Scientist: A glutamate sits in a loop of our target, just past a helix carrying an arginine and a lysine. The protein is an AsnC/Lrp-type transcription regulator from Rhizobiaceae, possibly just its ligand-binding domain, and the binder is a nanobody.

The target sequence is: MKPIFVQLQCAPGKTYEVADEIYRKEIVSEMYSTSGDYDLLLKVYVEEGQDIGKFINDNIATVPGISRSLTTLTFNAF

The starting nanobody is: QVQLVETGGGLVQPGGSLRLSCTASGYPINEYPTNWVRQAPGKGLEWLSGITGRKGRIYYVDSVKGRFTISRDNAKNTLYLQMNSLQPDDTAVYFCARSRFYMGVDPDGAYWGQGTQVTVSS

The two are predicted to dock like this:
Amino acid sequence: MKPIFVQLQCAPGKTYEVADEIYRKEIVSEMYSTSGDYDLLLKVYVEEGQDIGKFINDNIATVPGISRSLTTLTFNAF
Amino acid sequence: QVQLVETGGGLVQPGGSLRLSCTASGYPINEYPTNWVRQAPGKGLEWLSGITGRKGRIYYVDSVKGRFTISRDNAKNTLYLQMNSLQPDDTAVYFCARSRFYMGVDPDGAYWGQGTQVTVSS
């Protein structure tokens, strides 16, 4: 399995509500609040052949209070 | 006090099976993710399998998928790891760990058991 990273920009005042809803789905390995243009950084492990776009759409994009998301795939661990 | 105690390790021949147990005290085992992690001689920690909190979602590292089975008995406050088709490179100390993480454990932020030795040799 390899990780992907998802950064979320949340509506003003909504970051903790978004984080709590995602945490309760029990699908994200690690989650941090962050500074900068995004509010949350998620680490998600995916199986080979998993439809990443469908996973994001079904589990993340449905959460109220998300303004933007950015998914970063990984290729190699050092 | 939060405590985790592993049992069930031992010596087994290649192709054999063992069942490990991890009994938690001080908290309900389904309140936090719990993971199985091993450390082979001279190597770092390797995450093997985990079960999440209330929903009980189960994850495995690819190398043990199909051979190892994690399960949890909330009434006994105990986590299990059934290990089948054991090979010499499965020889390690096996730990259970409570963490806010699953599919990875922060060694400094988790509660660890003392570990149980598993040795696979002919």

Colleague: That glutamate is Glu26, numbering each chain sequentially, with no antibody scheme. The structures and effects on binding are all computed, so treat them as plausible estimates that no measurement has confirmed.

Scientist: What does Y102D do in the binder's CDR3 loop?

Colleague: The starting design has no reliable placement on the target, so I can't say what Tyr102 touches. The change is predicted to weaken binding. The variant's placement is also uncertain, leaving no contacts to explain the result.

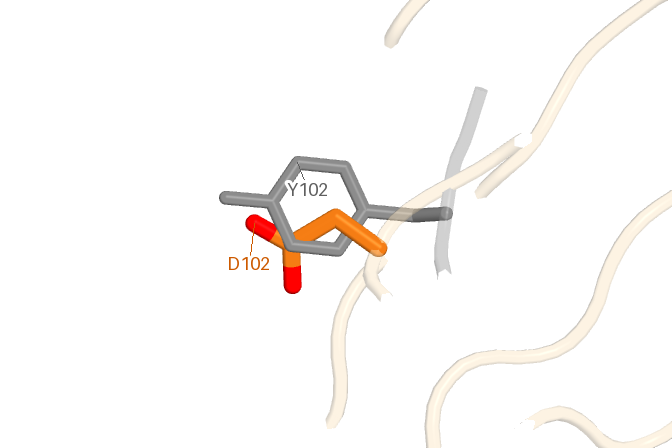
Y102D is shown with the old binder laid onto the new pose, old side chain gray and new orange; target residues, blue in close-ups, are too distant to appear. Throughout, dashed lines are the polar contacts of just the one model drawn; a bond that most other predictions lack is treated as absent in the text.

Scientist: Still from the start, what about T52E+F101I, in CDR2 and CDR3?

Colleague: Neither Thr52 nor Phe101 has assignable partners here. Predicted binding is reduced. The pair adds a charge and removes an aromatic ring, but without a dependable complex I can't tell which matters.

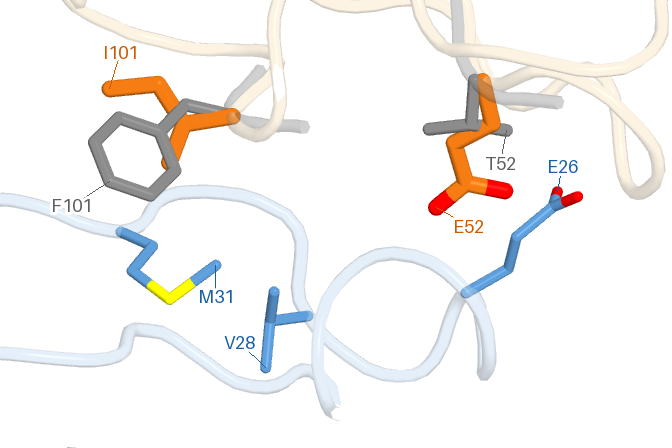
T52E+F101I is shown with target Glu26, Val28 and Met31, the old binder laid onto the new pose.

Scientist: And K55L+G104S, in the same two loops?

Colleague: The partners of Lys55 and Gly104 are likewise unknown. This variant outperforms the start in silico and becomes the running best. It has a defined placement, with Leu55 lying against target Lys25 and Glu26 and its backbone hydrogen-bonding to Glu26. Ser104 just grazes target Ser29 and Glu30. Removing a positive charge beside Lys25 may help, though this comparison can't separate the changes.

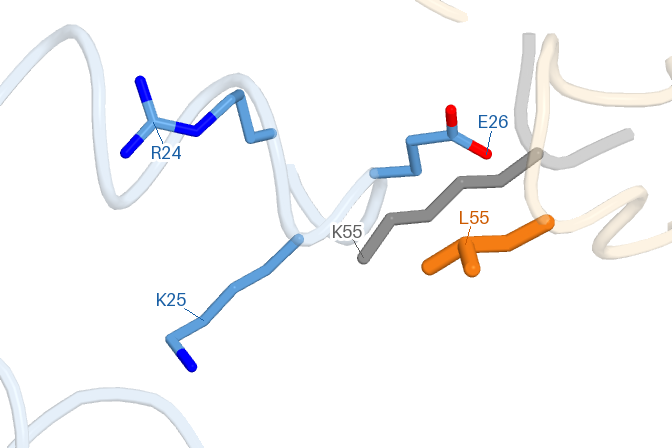
K55L is shown with target Arg24, Lys25 and Glu26.

Scientist: Building on that, what happens with M103I?

Colleague: Met103, in CDR3, rests against target Tyr45. The change is predicted to be neutral, so methionine stays. Ile103 reaches both Met1 and Tyr45, while the loop trades contacts: binder Arg100 and Phe101 leave target Tyr23, Phe101 meets Glu30, and binder Tyr102 picks up Glu26 and Ser29. The gains and losses may cancel.

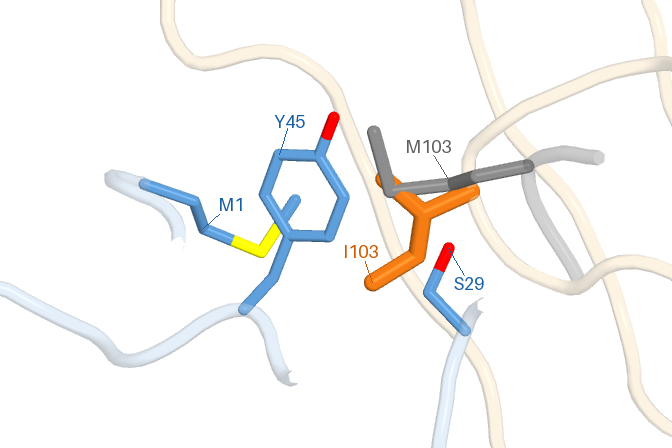
M103I is shown with target Met1, Ser29 and Tyr45.

Scientist: How does G56L fare in CDR2?

Colleague: Gly56 only brushes target Glu26. Leucine is predicted to be strongly deleterious, and the binder no longer has a reliable position. Glycine permits backbone angles that other residues find costly, so the loop may need it to turn, or may lack room for a large side chain.

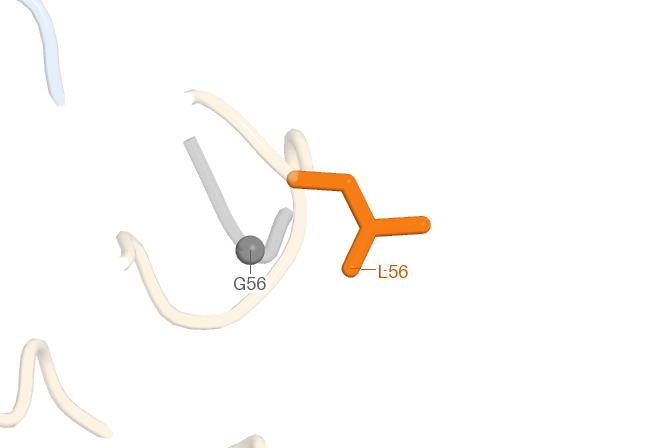
G56L is shown with no target residue near enough to draw.

Scientist: What about R57E+Y102D?

Colleague: Arg57, in CDR2, hydrogen-bonds to the backbone of target Lys25 and Glu26 and lies along Glu26 and Ile27. Tyr102 bonds to the backbone of target Ile27 and Tyr45 and covers Ile27, Val28 and Ser29. Predicted binding is sharply reduced, and no credible arrangement remains. Carboxylates can't donate hydrogen bonds to backbone carbonyls and may be repelled by Glu26, so either change could be responsible.

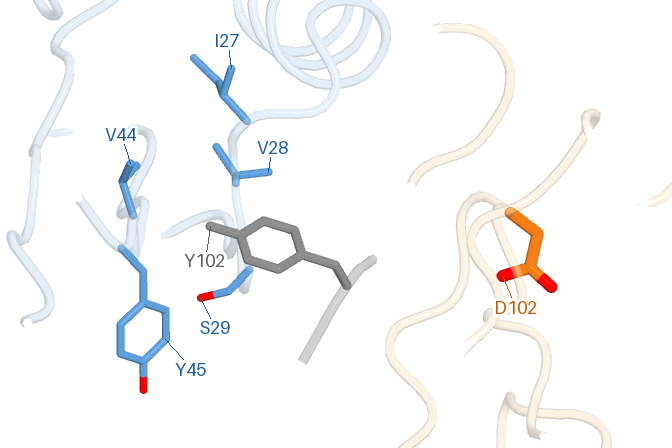
Y102D is shown with target Ile27, Val28, Ser29, Val44 and Tyr45, the variant laid onto the earlier design's pose.

Scientist: And G53K+R100L?

Colleague: Gly53, in CDR2, lightly contacts target Glu26. Arg100, in CDR3, leans on target Tyr23 and hydrogen-bonds to it through its own backbone. The pair underperforms in silico, and its contacts can't be assigned. Lysine might crowd the loop around Glu26, or leucine might fit Tyr23 less well.

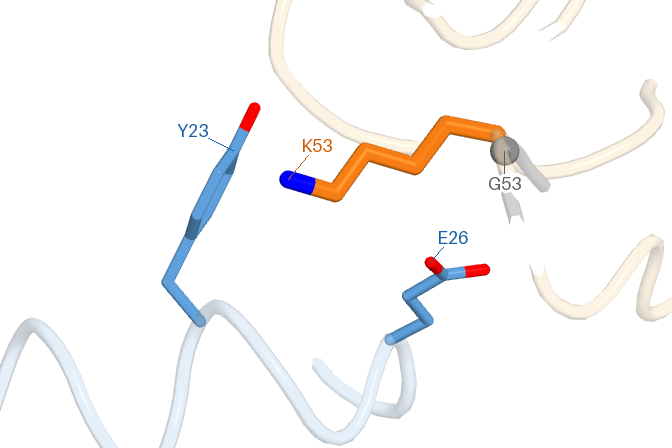
G53K is shown with target Tyr23 and Glu26.

Scientist: What does R100K+Y102I do?

Colleague: Arg100 starts on target Tyr23, and Tyr102 spans target Ile27 to Ser29, with its hydrogen bonds to Ile27 and Tyr45. The pair is predicted to strengthen binding greatly, and both changes join the running best. Lys100 keeps the Tyr23 interactions, whereas Ile102 merely skims Val28 and Ser29. Binder Met103 gains target Met1, and binder Arg57 loses its bond to the Glu26 backbone. These contacts don't explain so large a gain. Smaller side chains may let CDR3 settle better, but neither change can claim the credit alone.

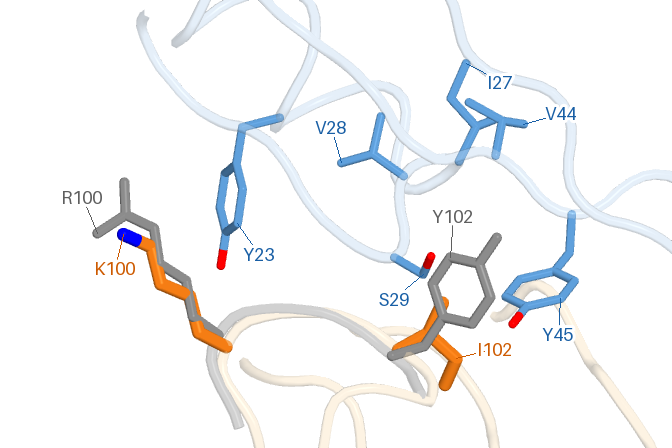
R100K+Y102I is shown with target Tyr23, Ile27, Val28, Ser29, Val44 and Tyr45.

Scientist: From there, how about T52E+I102E?

Colleague: Thr52 sits against target Glu26 and hydrogen-bonds to it, while Ile102 has that light contact with Val28 and Ser29. These changes are predicted to destabilize the complex severely, leaving its geometry uncertain. Replacing a hydrogen-bond donor with an acid beside Glu26 is a likely cause, although a charge near the nonpolar Val28 could also cost something.

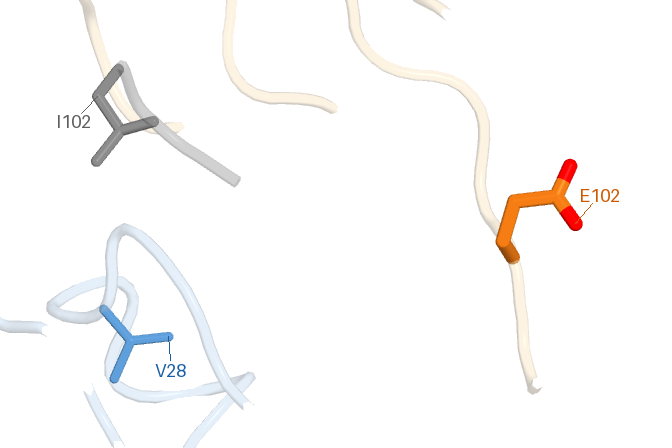
I102E is shown with target Val28, the variant laid onto the earlier design's pose.

Scientist: What if L55K restores the original lysine?

Colleague: Leu55 lies against target Lys25 and Glu26, its backbone bonded to Glu26. The reversal is predicted to weaken binding, so leucine has a computed benefit of its own and stays. Lysine makes the same contacts, which suggests that the difference lies in its charge, close to target Arg24 and Lys25.

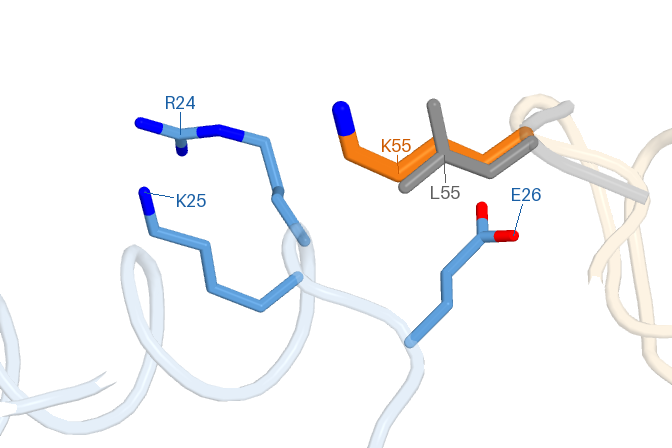
L55K is shown with target Arg24, Lys25 and Glu26.

Scientist: And K100F?

Colleague: Lys100 rests on target Tyr23 and bonds to it through its own backbone. With phenylalanine, predicted binding is greatly reduced. The hydrogen bond survives, but the packing disappears. A flexible chain can probably lie along that tyrosine in a way a rigid ring can't from this position.

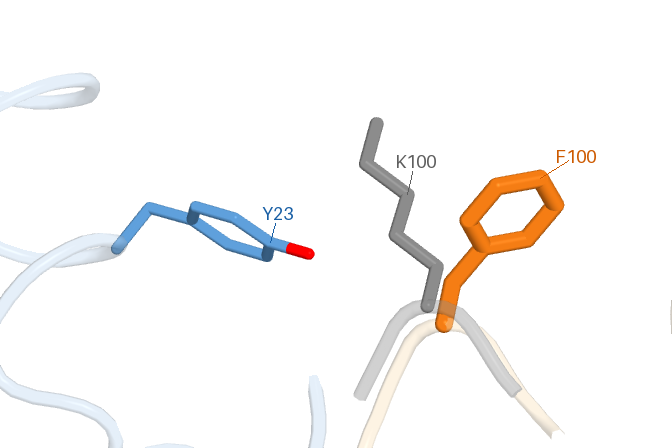
K100F is shown with target Tyr23.

Scientist: What about P107G, farther along CDR3?

Colleague: Pro107 has no lasting contact with the target. The change is predicted to be beneficial and is carried into the running best. Gly107 has no persistent partner either, so contacts offer no explanation. Releasing proline's backbone constraint may help the rest of the loop fit.

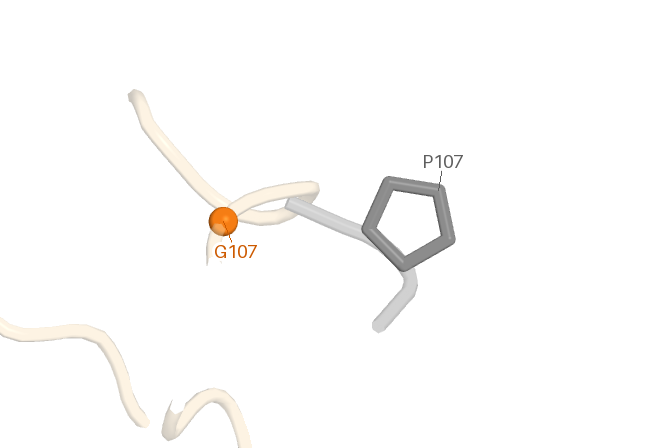
P107G is shown with the old binder laid onto the new pose and no target residue within drawing range.

Scientist: How does L55R+S104H compare with that design?

Colleague: Leu55 still meets target Lys25 and Glu26, and Ser104 now hydrogen-bonds to the backbone of target Ser29. The variant underperforms in silico. Arg55 keeps leucine's contacts and adds a bond to the backbone of target Arg24, but brings its positive charge close to Lys25. His104 rests on target Glu30 without the Ser29 bond. Repulsion would agree with the lysine result at 55, though losing serine's bond may also matter.

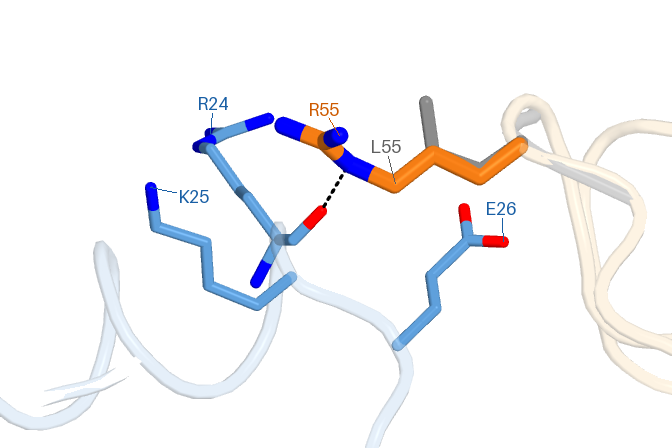
L55R is shown with target Arg24, Lys25 and Glu26.

Scientist: What happens with R57K+I102H?

Colleague: Here Arg57 hydrogen-bonds to target Asn59 and the Lys25 backbone while lying across Glu26 and Ile27. Ile102 grazes Val28 and Ser29. The pair is predicted to be highly deleterious. Lys57 retains only the Lys25 bond, and His102 settles against Val28. Binder Asp62 also loses its bond to the backbone of target Met1 and moves away from the like-charged Glu47. Lysine probably can't replace arginine's broad, flat group of hydrogen-bond donors, but histidine may share the blame.

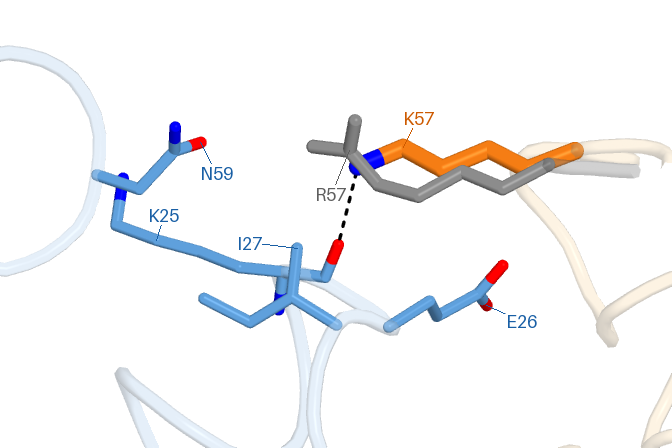
R57K is shown with target Lys25, Glu26, Ile27 and Asn59.

Scientist: And K100P+M103P?

Colleague: Lys100 engages target Tyr23, and Met103 nestles against target Met1 and Tyr45. The prolines are predicted to weaken binding drastically, and no trustworthy placement emerges. Proline has no backbone NH, restricts loop shape and has little reach, so either change could disrupt CDR3.

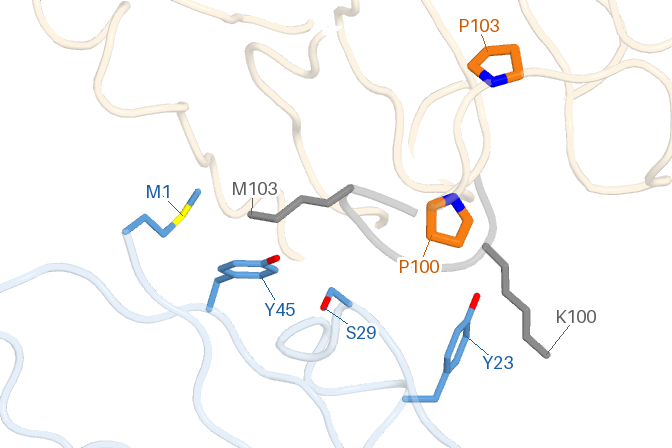
K100P+M103P is shown with target Met1, Tyr23, Ser29 and Tyr45, the variant laid onto the earlier design's pose.

Scientist: What does G56Y do?

Colleague: Gly56 makes only glancing contact with target Glu26. The variant underperforms by a wide margin in silico. Tyr56 finds no steady partner, and the interface shifts. Binder Thr52 loses its bond to Glu26, Arg57 swaps packing on Glu26 for a bond to its backbone, and framework Trp47 leaves target Met1. Ile102 gains packing on target Ile27 and a backbone bond with Val28. As with leucine, bulk here seems to distort CDR2.

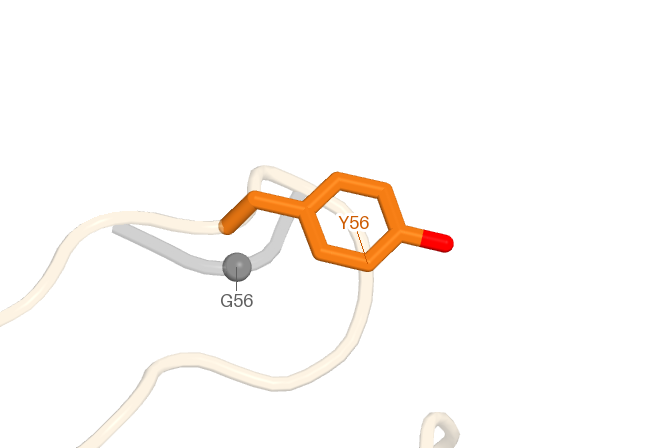
G56Y is shown with no target residue close enough to appear.

Scientist: How about F101T?

Colleague: Phe101 sits among target Tyr23, Val28, Ser29 and Met31. Threonine is predicted to destabilize the complex substantially. It still touches Tyr23, Val28 and Ser29 and adds a bond to the Ser29 backbone, but misses Met31. Binder Asp62 also moves away from target Glu47. Apparently neither the new bond nor that eased repulsion makes up for removing a large ring from a mostly nonpolar patch.

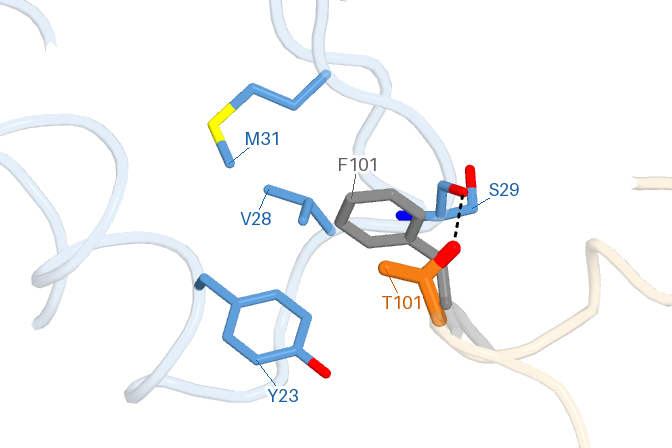
F101T is shown with target Tyr23, Val28, Ser29 and Met31.

Scientist: And R54H, in CDR2?

Colleague: Arg54 uses its backbone to hydrogen-bond to target Glu26. Predicted binding is essentially unchanged, and arginine stays. His54 makes the same bond, which probably explains the tolerance, since the side chain takes no part in it.

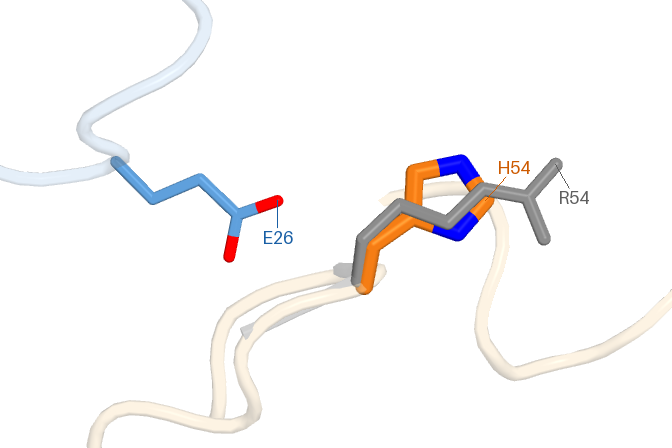
R54H is shown with target Glu26.

Scientist: Which design comes out best overall?

Colleague: The one carrying K55L+R100K+Y102I+G104S+P107G. Its predicted binding is greatly improved over the start, and its interface is modelled with confidence.

Its sequence is: QVQLVETGGGLVQPGGSLRLSCTASGYPINEYPTNWVRQAPGKGLEWLSGITGRLGRIYYVDSVKGRFTISRDNAKNTLYLQMNSLQPDDTAVYFCARSKFIMSVDGDGAYWGQGTQVTVSS

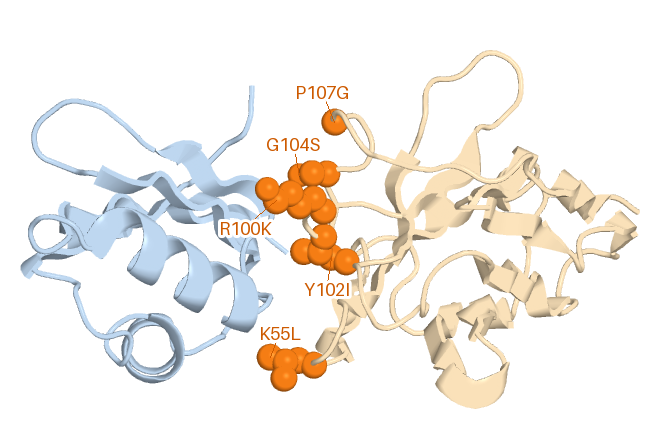
The whole final complex is shown with the target pale blue, the binder pale orange and side chains that differ from the start as orange spheres.

Scientist: So what does this target want from a binder?

Colleague: The predictions favor a CDR2 that surrounds target Glu26 with hydrogen bonds, from Thr52 and the backbone of residues 53 to 55. Position 54 accepts arginine or histidine, 55 prefers leucine to a positive side chain, and 56 prefers glycine to a bulky one. Arginine seems suited to 57, where it reaches both the target loop and Asn59.

In CDR3, they favor a flexible lysine at 100 against target Tyr23, a large nonpolar ring at 101 reaching Met31, and methionine or isoleucine at 103 against Met1 and Tyr45. Ile102 and the small hydrogen-bonding Ser104 belong to the best design, though both arrive with another change, and glycine is preferred to proline at 107. At positions never varied, binder Trp47, Tyr59 and Asp62 meet target Met1, and binder Lys65 forms a salt bridge with target Glu47.

The predictions argue against bulk at 56, positive charge at 55, phenylalanine at 100 and a small polar residue at 101. From paired changes, they also caution against acids at 52 and 57 and prolines at 100 and 103, and every variant with an acid at 102 underperforms in silico.